The target is levodione reductase, an enzyme from Micrococcales, and the sequence used here may cover only one domain. The site consists of an exposed β-strand, the helices on either side of it and several nearby loops.

Target sequence: MDDFSPIHEVSDETLERVFNVNVFGLIKLTRAVVPFMIEHGHGSIVNIASEAALRGSSAGLAYTASKNAVVGVTKNTAYMYEQHNIRVNAVAPGGTLTGMRPGKVSAFGQTRLDEHVADAPLALPEALAASITFLLSRDGININGAVLPSDGGESVY

Starting binder, a 66-residue minibinder: SSEEALEALRELLDYIRERLREQGLLKSGFVIVQIYSEFYDYVRDDPEAVAELDEEVEEFREDLLR

Computed backbone of the complex, before any changes:
Amino acid sequence: MDDFSPIHEVSDETLERVFNVNVFGLIKLTRAVVPFMIEHGHGSIVNIASEAALRGSSAGLAYTASKNAVVGVTKNTAYMYEQHNIRVNAVAPGGTLTGMRPGKVSAFGQTRLDEHVADAPLALPEALAASITFLLSRDGININGAVLPSDGGESVY
Amino acid sequence: SSEEALEALRELLDYIRERLREQGLLKSGFVIVQIYSEFYDYVRDDPEAVAELDEEVEEFREDLLR
């Protein structure tokens, strides 16, 4: 769980956990899948970033950094395998998937993040699914290396 | 709660499956969605819920890649 820690409070445990799950796990799965897509002669990958990859005001340091790393993986993989007919894009969801945050958080971080209120509507899972499948499908054939906000406009605040 | 997170995952995956089926992309072997990390943090302290997350995501991957 992201604990809203600012840089001076973030623990090594939180950093390592967040990057292992959000970044290294994603890289390892992509590494395993791409050879099969090369063999098939085409592929389409959608990674899940976050609106935290689009602005600095949404989460603690570790989560924010990790979701920006996902954008980097998306763009690099899109470039490296373009000539293999593999498209790689990301969606950046907002509060729909991350609004479930029980537990203890940094008081410093919570206070600062609360000063930036983005009261965007809760997006339905069906709406997020539509964004994901748009990028995956033939409708997205001319889209590669993109990060699509799917957050009801939350990230413009 | 971990239960709420797992229900949200199932609903999302079902909508994705439905849209991919309509386009003939289920079991195509060339599409993938990397969604595990979005739900892991909500269930990581509940080993039974982690096992359910792992199963749901693996079944979904098989639906796309097979």

The binder pairs its single strand with the target's strand and adds side-chain contacts from its three helices. Each mutant is made from the best design so far and compared with it. All structures and outcomes here are computed, not measured.

## Mutant 1: A5M+L12A+Q34D

Binder A5 touches target M100, and L12 rests on target P125, L128 and A129. Q34, on the binder's strand, hydrogen-bonds to target T30 and the backbone of target L26.

Applied to the starting binder, these mutations are predicted to be highly detrimental to binding. No reliable complex emerges, so new contacts cannot be read. Shrinking a well-packed leucine and placing a charge among hydrophobic residues are both plausible costs.

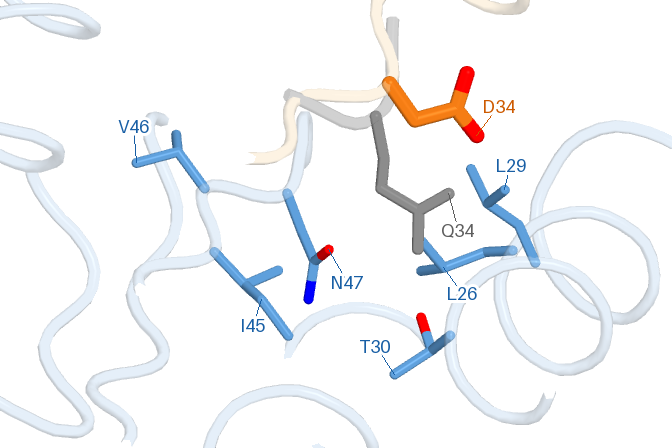
Q34D near target L26, T30 and N47, with the old side chain in gray, the new one in orange and target residues in blue. The close-ups each come from a single predicted structure, whose polar contacts are dashed; only those that persist from model to model count as bonds in the text.

## Mutant 2: I32V+S37V+E38V

Binder I32 packs against target M37 and I45, S37 meets target V21 and N22, and E38 touches target I48 while forming a salt bridge with target K67.

This variant's predicted grip is far looser than before, and its placement is uncertain. Valine has a low helix propensity, so two in a row may unsettle the second helix.

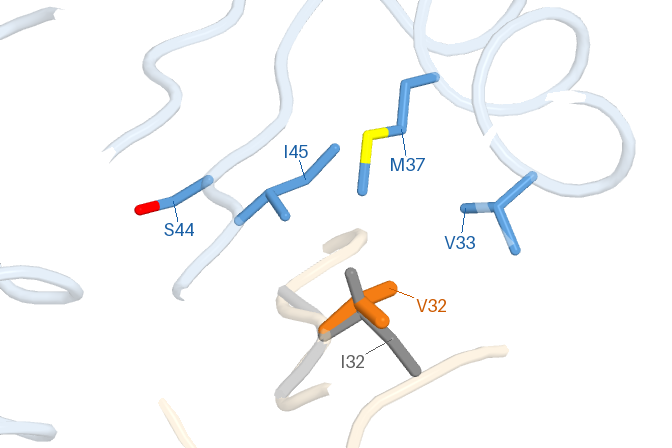
I32V near target V33, M37 and I45.

## Mutant 3: L12F+S37T+D41V

Binder L12 sits against target P125, L128 and A129, S37 lies by target V21 and N22, and D41 hydrogen-bonds to the backbone of target M1.

According to the structural model, the combination sharply decreases binding, leaving no credible docking. Phenylalanine may be too bulky for the leucine's place, and valine cannot make the aspartate's hydrogen bond.

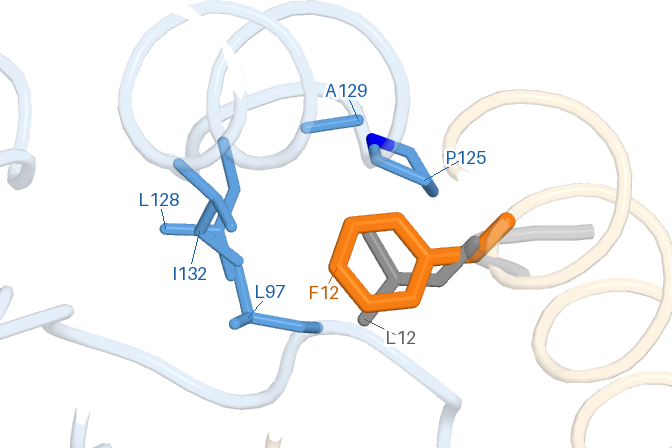
L12F near target P125, L128, A129 and I132.

## Mutant 4: F30N+Q34L+E38V

Binder F30 leans on target H42, Q34 hydrogen-bonds to target L26 and T30, and E38 pairs with target K67.

In the prediction, this mutant looks like a long step backward, with no dependable binding mode. Leucine and valine remove polar interactions at two positions at once, though neither can be blamed individually.

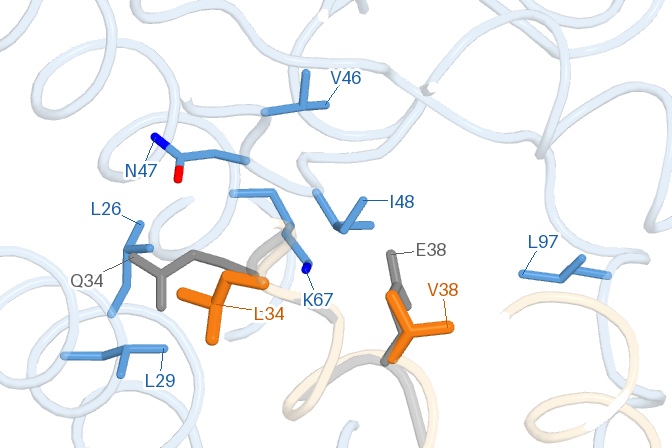
Q34L and E38V near target L26, N47, I48 and K67.

## Mutant 5: Q23P+I32M+Y42V

Binder Q23 grazes target S137, I32 contacts target M37 and I45, and Y42 rests on target M100.

The predicted result is a much worse binder. M32 keeps the strand pairing and reaches target L29, V33 and I45, but P23 and V42 have no stable contact. Proline may distort the first helix, and valine seems too short to reach target M100.

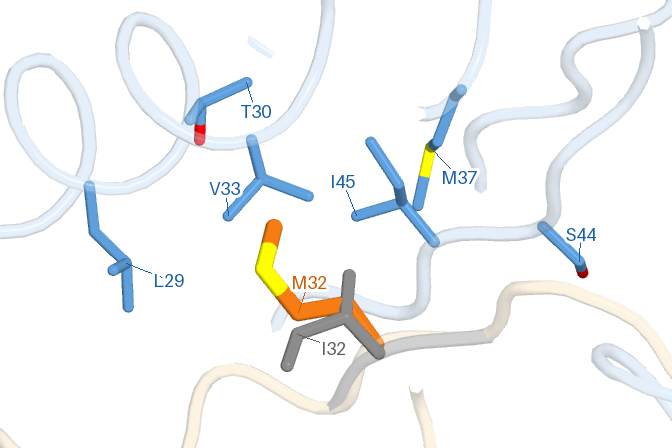
I32M near target L29, V33, M37 and I45.

## Mutant 6: E38S+F39Y+Y42W

These second-helix residues contact the target separately: E38 at I48 and K67, F39 at L97 and Y42 at M100.

Together, the mutations are predicted to be detrimental to binding. W42 touches target T96 and M100, but S38 and Y39 lose hold, and binder S37, Y40 and Q34 also give up contacts. The larger ring probably cannot offset this looser packing.

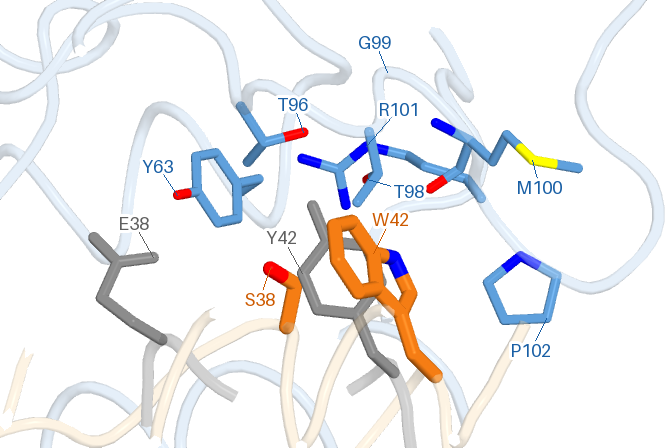
Y42W and E38S near target Y63, T96 and M100.

## Mutant 7: V31A+Y40F+Y42F

Binder V31 brushes target M37, S44 and L136, while Y40 lies on target V21 and Y42 on target M100.

The variant's modelled grip is looser than before. Both rings keep their partners, F42 adds target M1, and A31 stays marginal, so the contacts do not explain the loss. Alanine's weaker preference for strands might contribute.

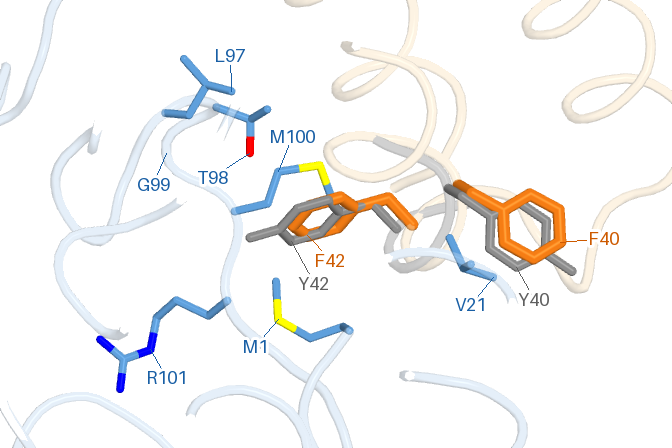
Y42F and Y40F near target M1, V21 and M100.

## Mutant 8: A5V+F30L+I32Q

Binder A5 touches target M100, F30 meets target H42, and I32 covers target M37 and I45.

According to the model, these mutations leave binding essentially unaffected, and the starting design stays. V5 loses contact, L30 touches target H40 and H42, and Q32 shifts to target V33. The backbone hydrogen bonds to target S44 and V46 survive, suggesting that the strand pairing needs neither original side chain.

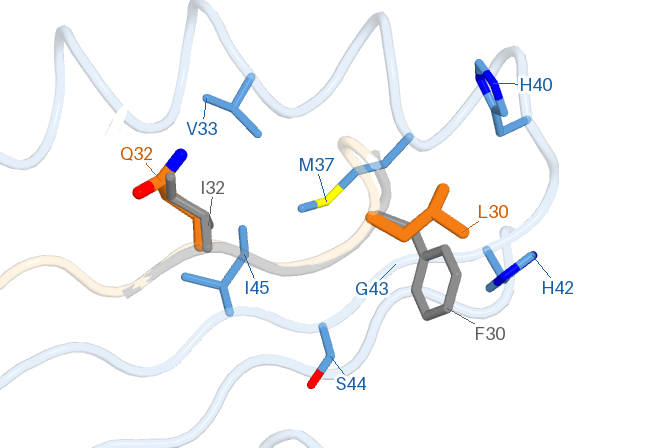
I32Q and F30L near target V33, M37, H40 and H42.

## Mutant 9: Q34N+F39Q+R44P

Binder Q34 hydrogen-bonds to target L26 and T30, F39 packs against target L97, and R44 lies close to the like-charged target R17.

This mutant looks like a major step backward in the prediction, and no trustworthy complex forms. Losing a hydrophobic ring or constraining a loop with proline could be responsible; the effect of the shorter amide at 34 cannot be separated from these.

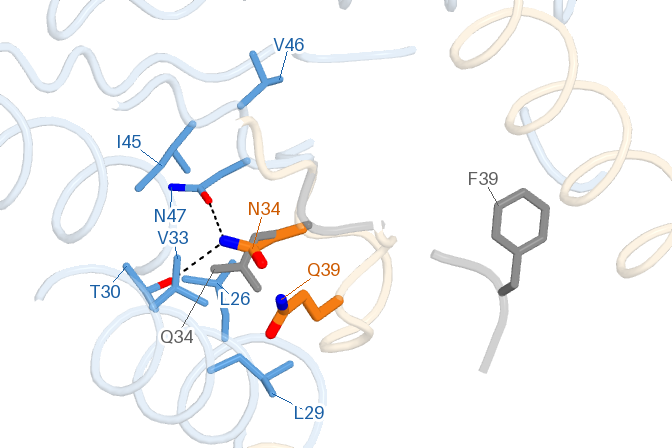
Q34N and F39Q, with target L26, T30, V46 and N47.

## Mutant 10: R19K+I32K+R44F

Binder R19 lies across target A130 and T133, I32 sits on target M37 and I45, and R44 faces target R17.

The computed verdict is a far worse binder, without a settled position on the target. Lysine at 32 would bring a charge into largely hydrophobic surroundings, which may outweigh any relief from removing R44's repulsion.

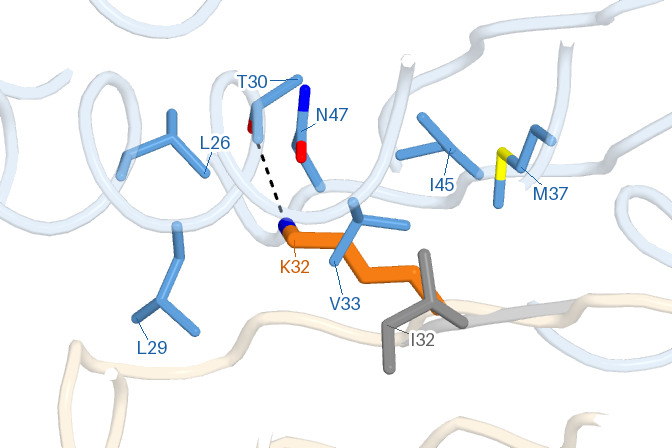
I32K near target V33, M37 and I45.

## Mutant 11: Q34F+E38L+R44L

Binder Q34 bonds to target L26 and T30, E38 forms the salt bridge with target K67, and R44 neighbors target R17.

This set is predicted to be detrimental to binding. F34 packs against target L26, L29, T30 and I45 but loses the side-chain hydrogen bonds and the backbone pairing with target I48. L38 still touches target I48, and L44 only skims target M1. Extra packing at 34 seems a poor substitute for hydrogen bonds.

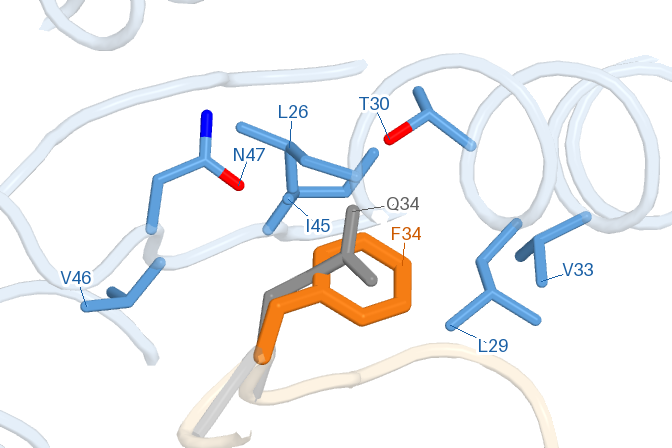
Q34F near target L26, L29, T30 and I45.

## Mutant 12: Y15F+I16T+I35K

Binder Y15 rests on target P125 and E126, I16 on target A129 and I132, and I35 on target I48.

The predicted grip is much looser than before, with no convincing bound arrangement. Replacing two hydrophobic isoleucines with a polar and a charged residue is a likelier cause than removing the tyrosine's hydroxyl.

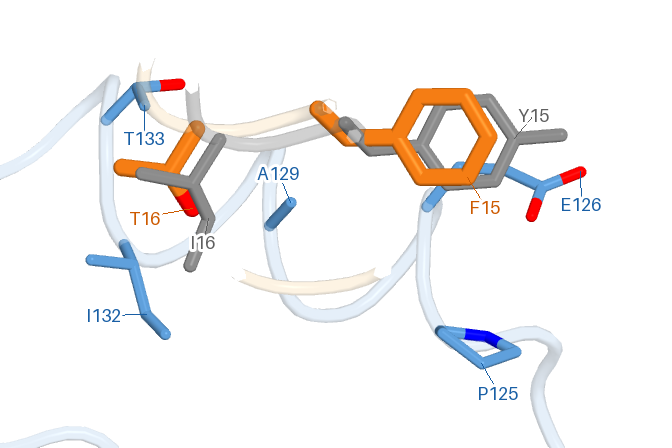
I16T and Y15F near target P125, E126, A129 and I132.

## Mutant 13: L12F+R19W+R61E

Binder L12 and R19 face the target helix running from P125 to T133, while R61, on the binder's third helix, touches target L29.

According to the model, these mutations greatly decrease binding, and the binder cannot be placed reliably. Two large rings may crowd the closely paired helices. L12F also appears in mutant 3, which raises suspicion without isolating it.

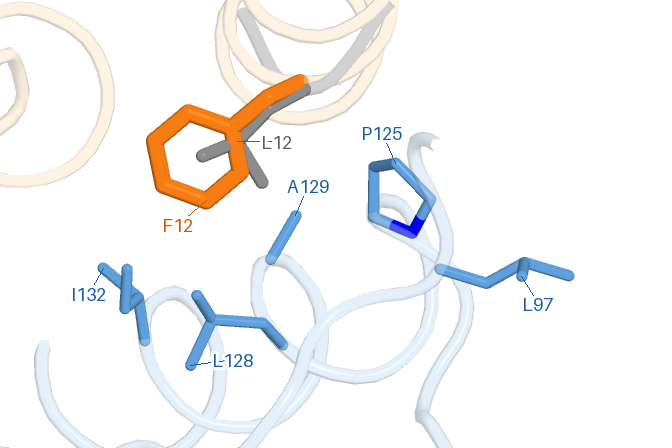
L12F beside target L97, P125, L128 and A129.

## Mutant 14: Q23M+F30D+R44H

Binder Q23 only grazes target S137, F30 leans on target H42, and R44 sits near target R17.

In the prediction, this mutant looks like an improvement, and it becomes the best design so far. M23 packs against target T133 and S137, D30 keeps the contacts of F30, and H44 turns to target M1. Binder Y36 gains target V21 and S37 bonds to target K67, although I16, V33 and D41 each lose an interaction. Added helix packing and reduced charge repulsion may both help.

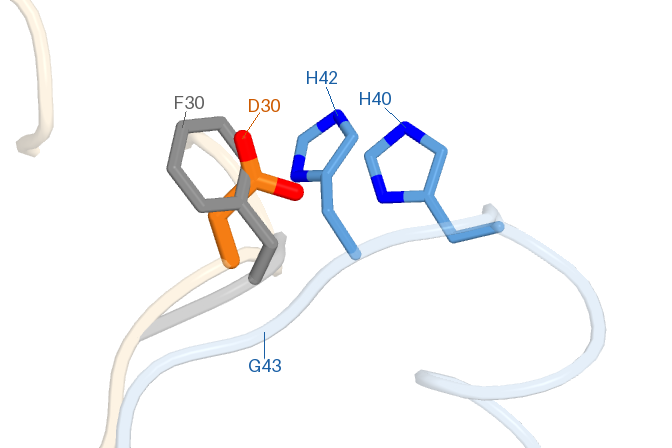
F30D near target H40, H42 and G43.

## Mutant 15: A5S+E38V+Y40A

In the updated binder, A5 touches target M100, E38 contacts target I48, L97 and K67, and Y40 covers target V21.

The prediction is a worse binder. S5 and A40 scarcely reach their partners, and V38 retains only target I48. Binder D41 regains its hydrogen bond to target M1, but that apparently does not repay the lost interactions.

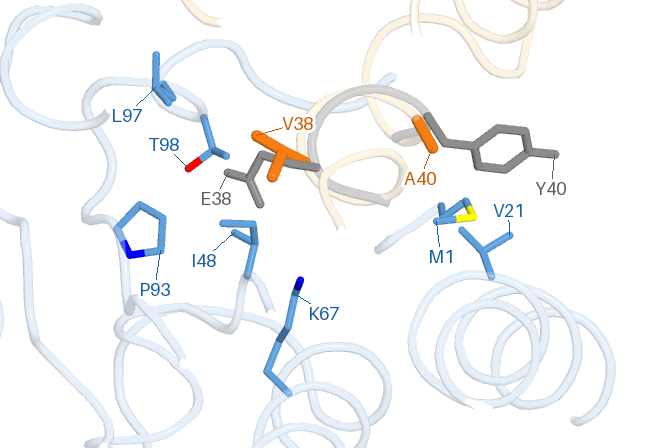
E38V and Y40A near target V21, I48, K67 and L97.

## Mutant 16: I32Q+Q34N+E38L

Binder I32 packs against target I45, Q34 bonds to target L26 and T30, and E38 holds the salt bridge with target K67.

Applied to this binder, the mutations are predicted to be beneficial, and all three carry forward. Q32 touches target V33, L38 rests on target I48, and N34 hydrogen-bonds to target T30 and N47 with the strand pairing intact. The shorter amide may suit these polar partners, and the salt bridge appears dispensable here. Each mutation appeared earlier in a neutral or losing mutant, so the accompanying changes evidently matter.

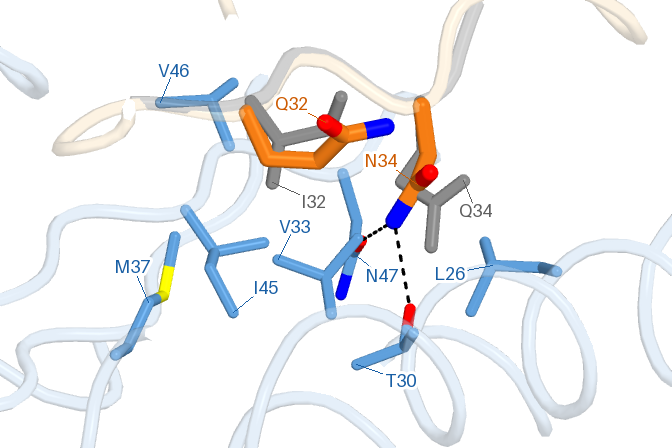
Q34N and I32Q near target T30, V33, I45 and N47.

## Mutant 17: A8V+Y15A+L65R

Binder A8 brushes target L97 and P125, Y15 lies on target P125 and E126, and L65 has no lasting target contact.

This variant's predicted grip is tighter than before, making it the best design so far. V8 packs against target L97, A15 only skims target E126 and A129, and R65 makes no stable contact. Binder D41 loses a hydrogen bond to target Y63. Valine may fill a gap while alanine lets the helices settle together, but neither is tested alone.

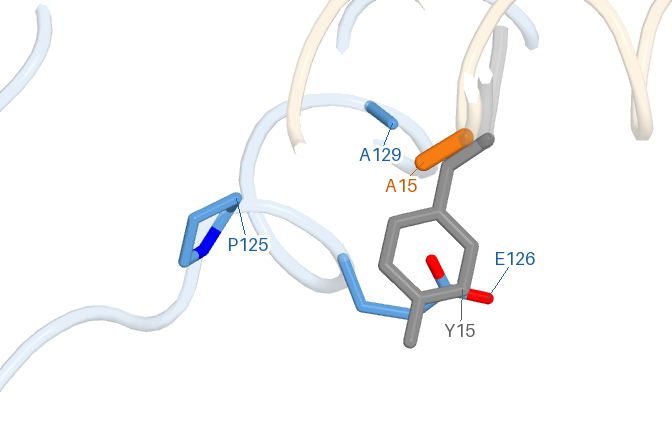
Y15A near target P125, E126 and A129.

## Mutant 18: A5L+A15I+V31N

Binder A5 is in slight contact with target M100, as is A15 with target E126 and A129. V31 packs against target L136.

According to the model, this combination strongly decreases binding. Yet L5 packs against target M100, I15 meets target P125, E126 and A129, and N31 keeps target L136. Binder I16, R19 and L20 gain interactions, while Y42 and R61 lose theirs. The contacts do not account for so large a drop; asparagine may destabilize the strand, or added bulk may shift the first helix.

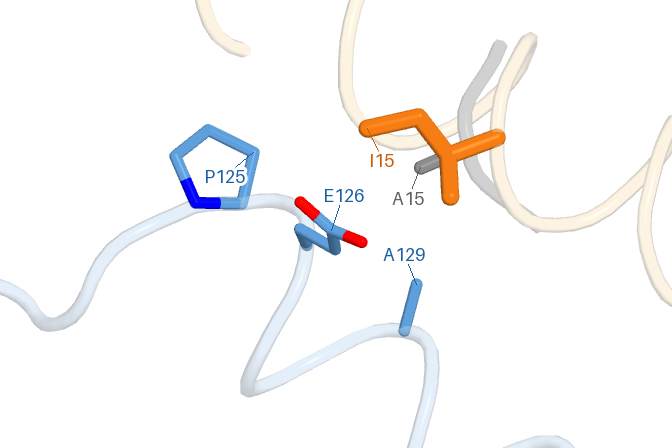
A15I near target P125, E126 and A129.

## What the predictions favor

The best design overall is mutant 17, combining Q23M+F30D+R44H, I32Q+Q34N+E38L and A8V+Y15A+L65R. It has a confidently modelled interface and is predicted to bind far better than the start.

Final binder: SSEEALEVLRELLDAIRERLREMGLLKSGDVQVNIYSLFYDYVHDDPEAVAELDEEVEEFREDLRR

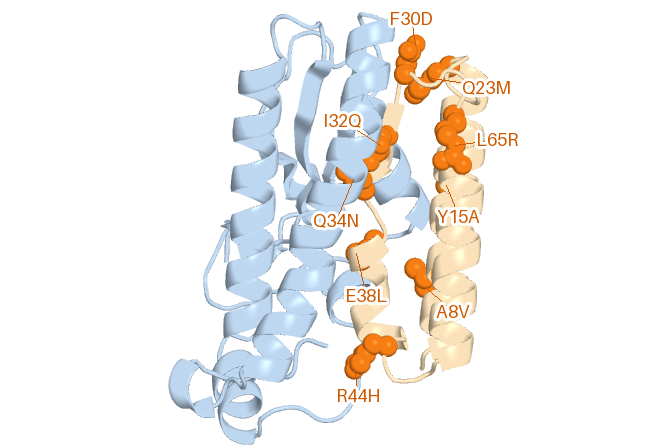
The final complex, with the target in pale blue, the binder in pale orange and side chains that differ from the start as orange spheres.

Because mutations always come in groups, preferences at single positions are inferences. The predictions favor a binder strand whose positions 30, 32 and 34 pair with the backbone of target S44, V46 and I48. Position 34 suits a neutral amide that can hydrogen-bond to target T30 and, as asparagine, target N47. Position 32 accepts glutamine, and aspartate at 30 can bond to target H40. Hydrophobic binder V31, V33 and I35 cover target L136, I132 and I48.

On the binder's first helix, the favored side chains are mostly aliphatic: V8 against target L97, L12 and I16 around target A129, and L20 and M23 around target T133. Arginine stays at 19, and alanine suffices at 15. On the second helix, the favored design has S37 bonding to target K67, L38 on target I48, and tyrosines at 36, 40 and 42 covering target V21 and M100. Histidine at binder 44 avoids setting a fixed positive charge beside target R17.

The predictions argue against combinations that resize binder L12, put charges at 32, 34 or 35, make 34 hydrophobic, place β-branched residues at 37 or 38, replace Y42 or introduce proline at 23 or 44. Above all, they favor an intact, hydrogen-bonded strand with closely fitting helices over extra bulk added for contact alone.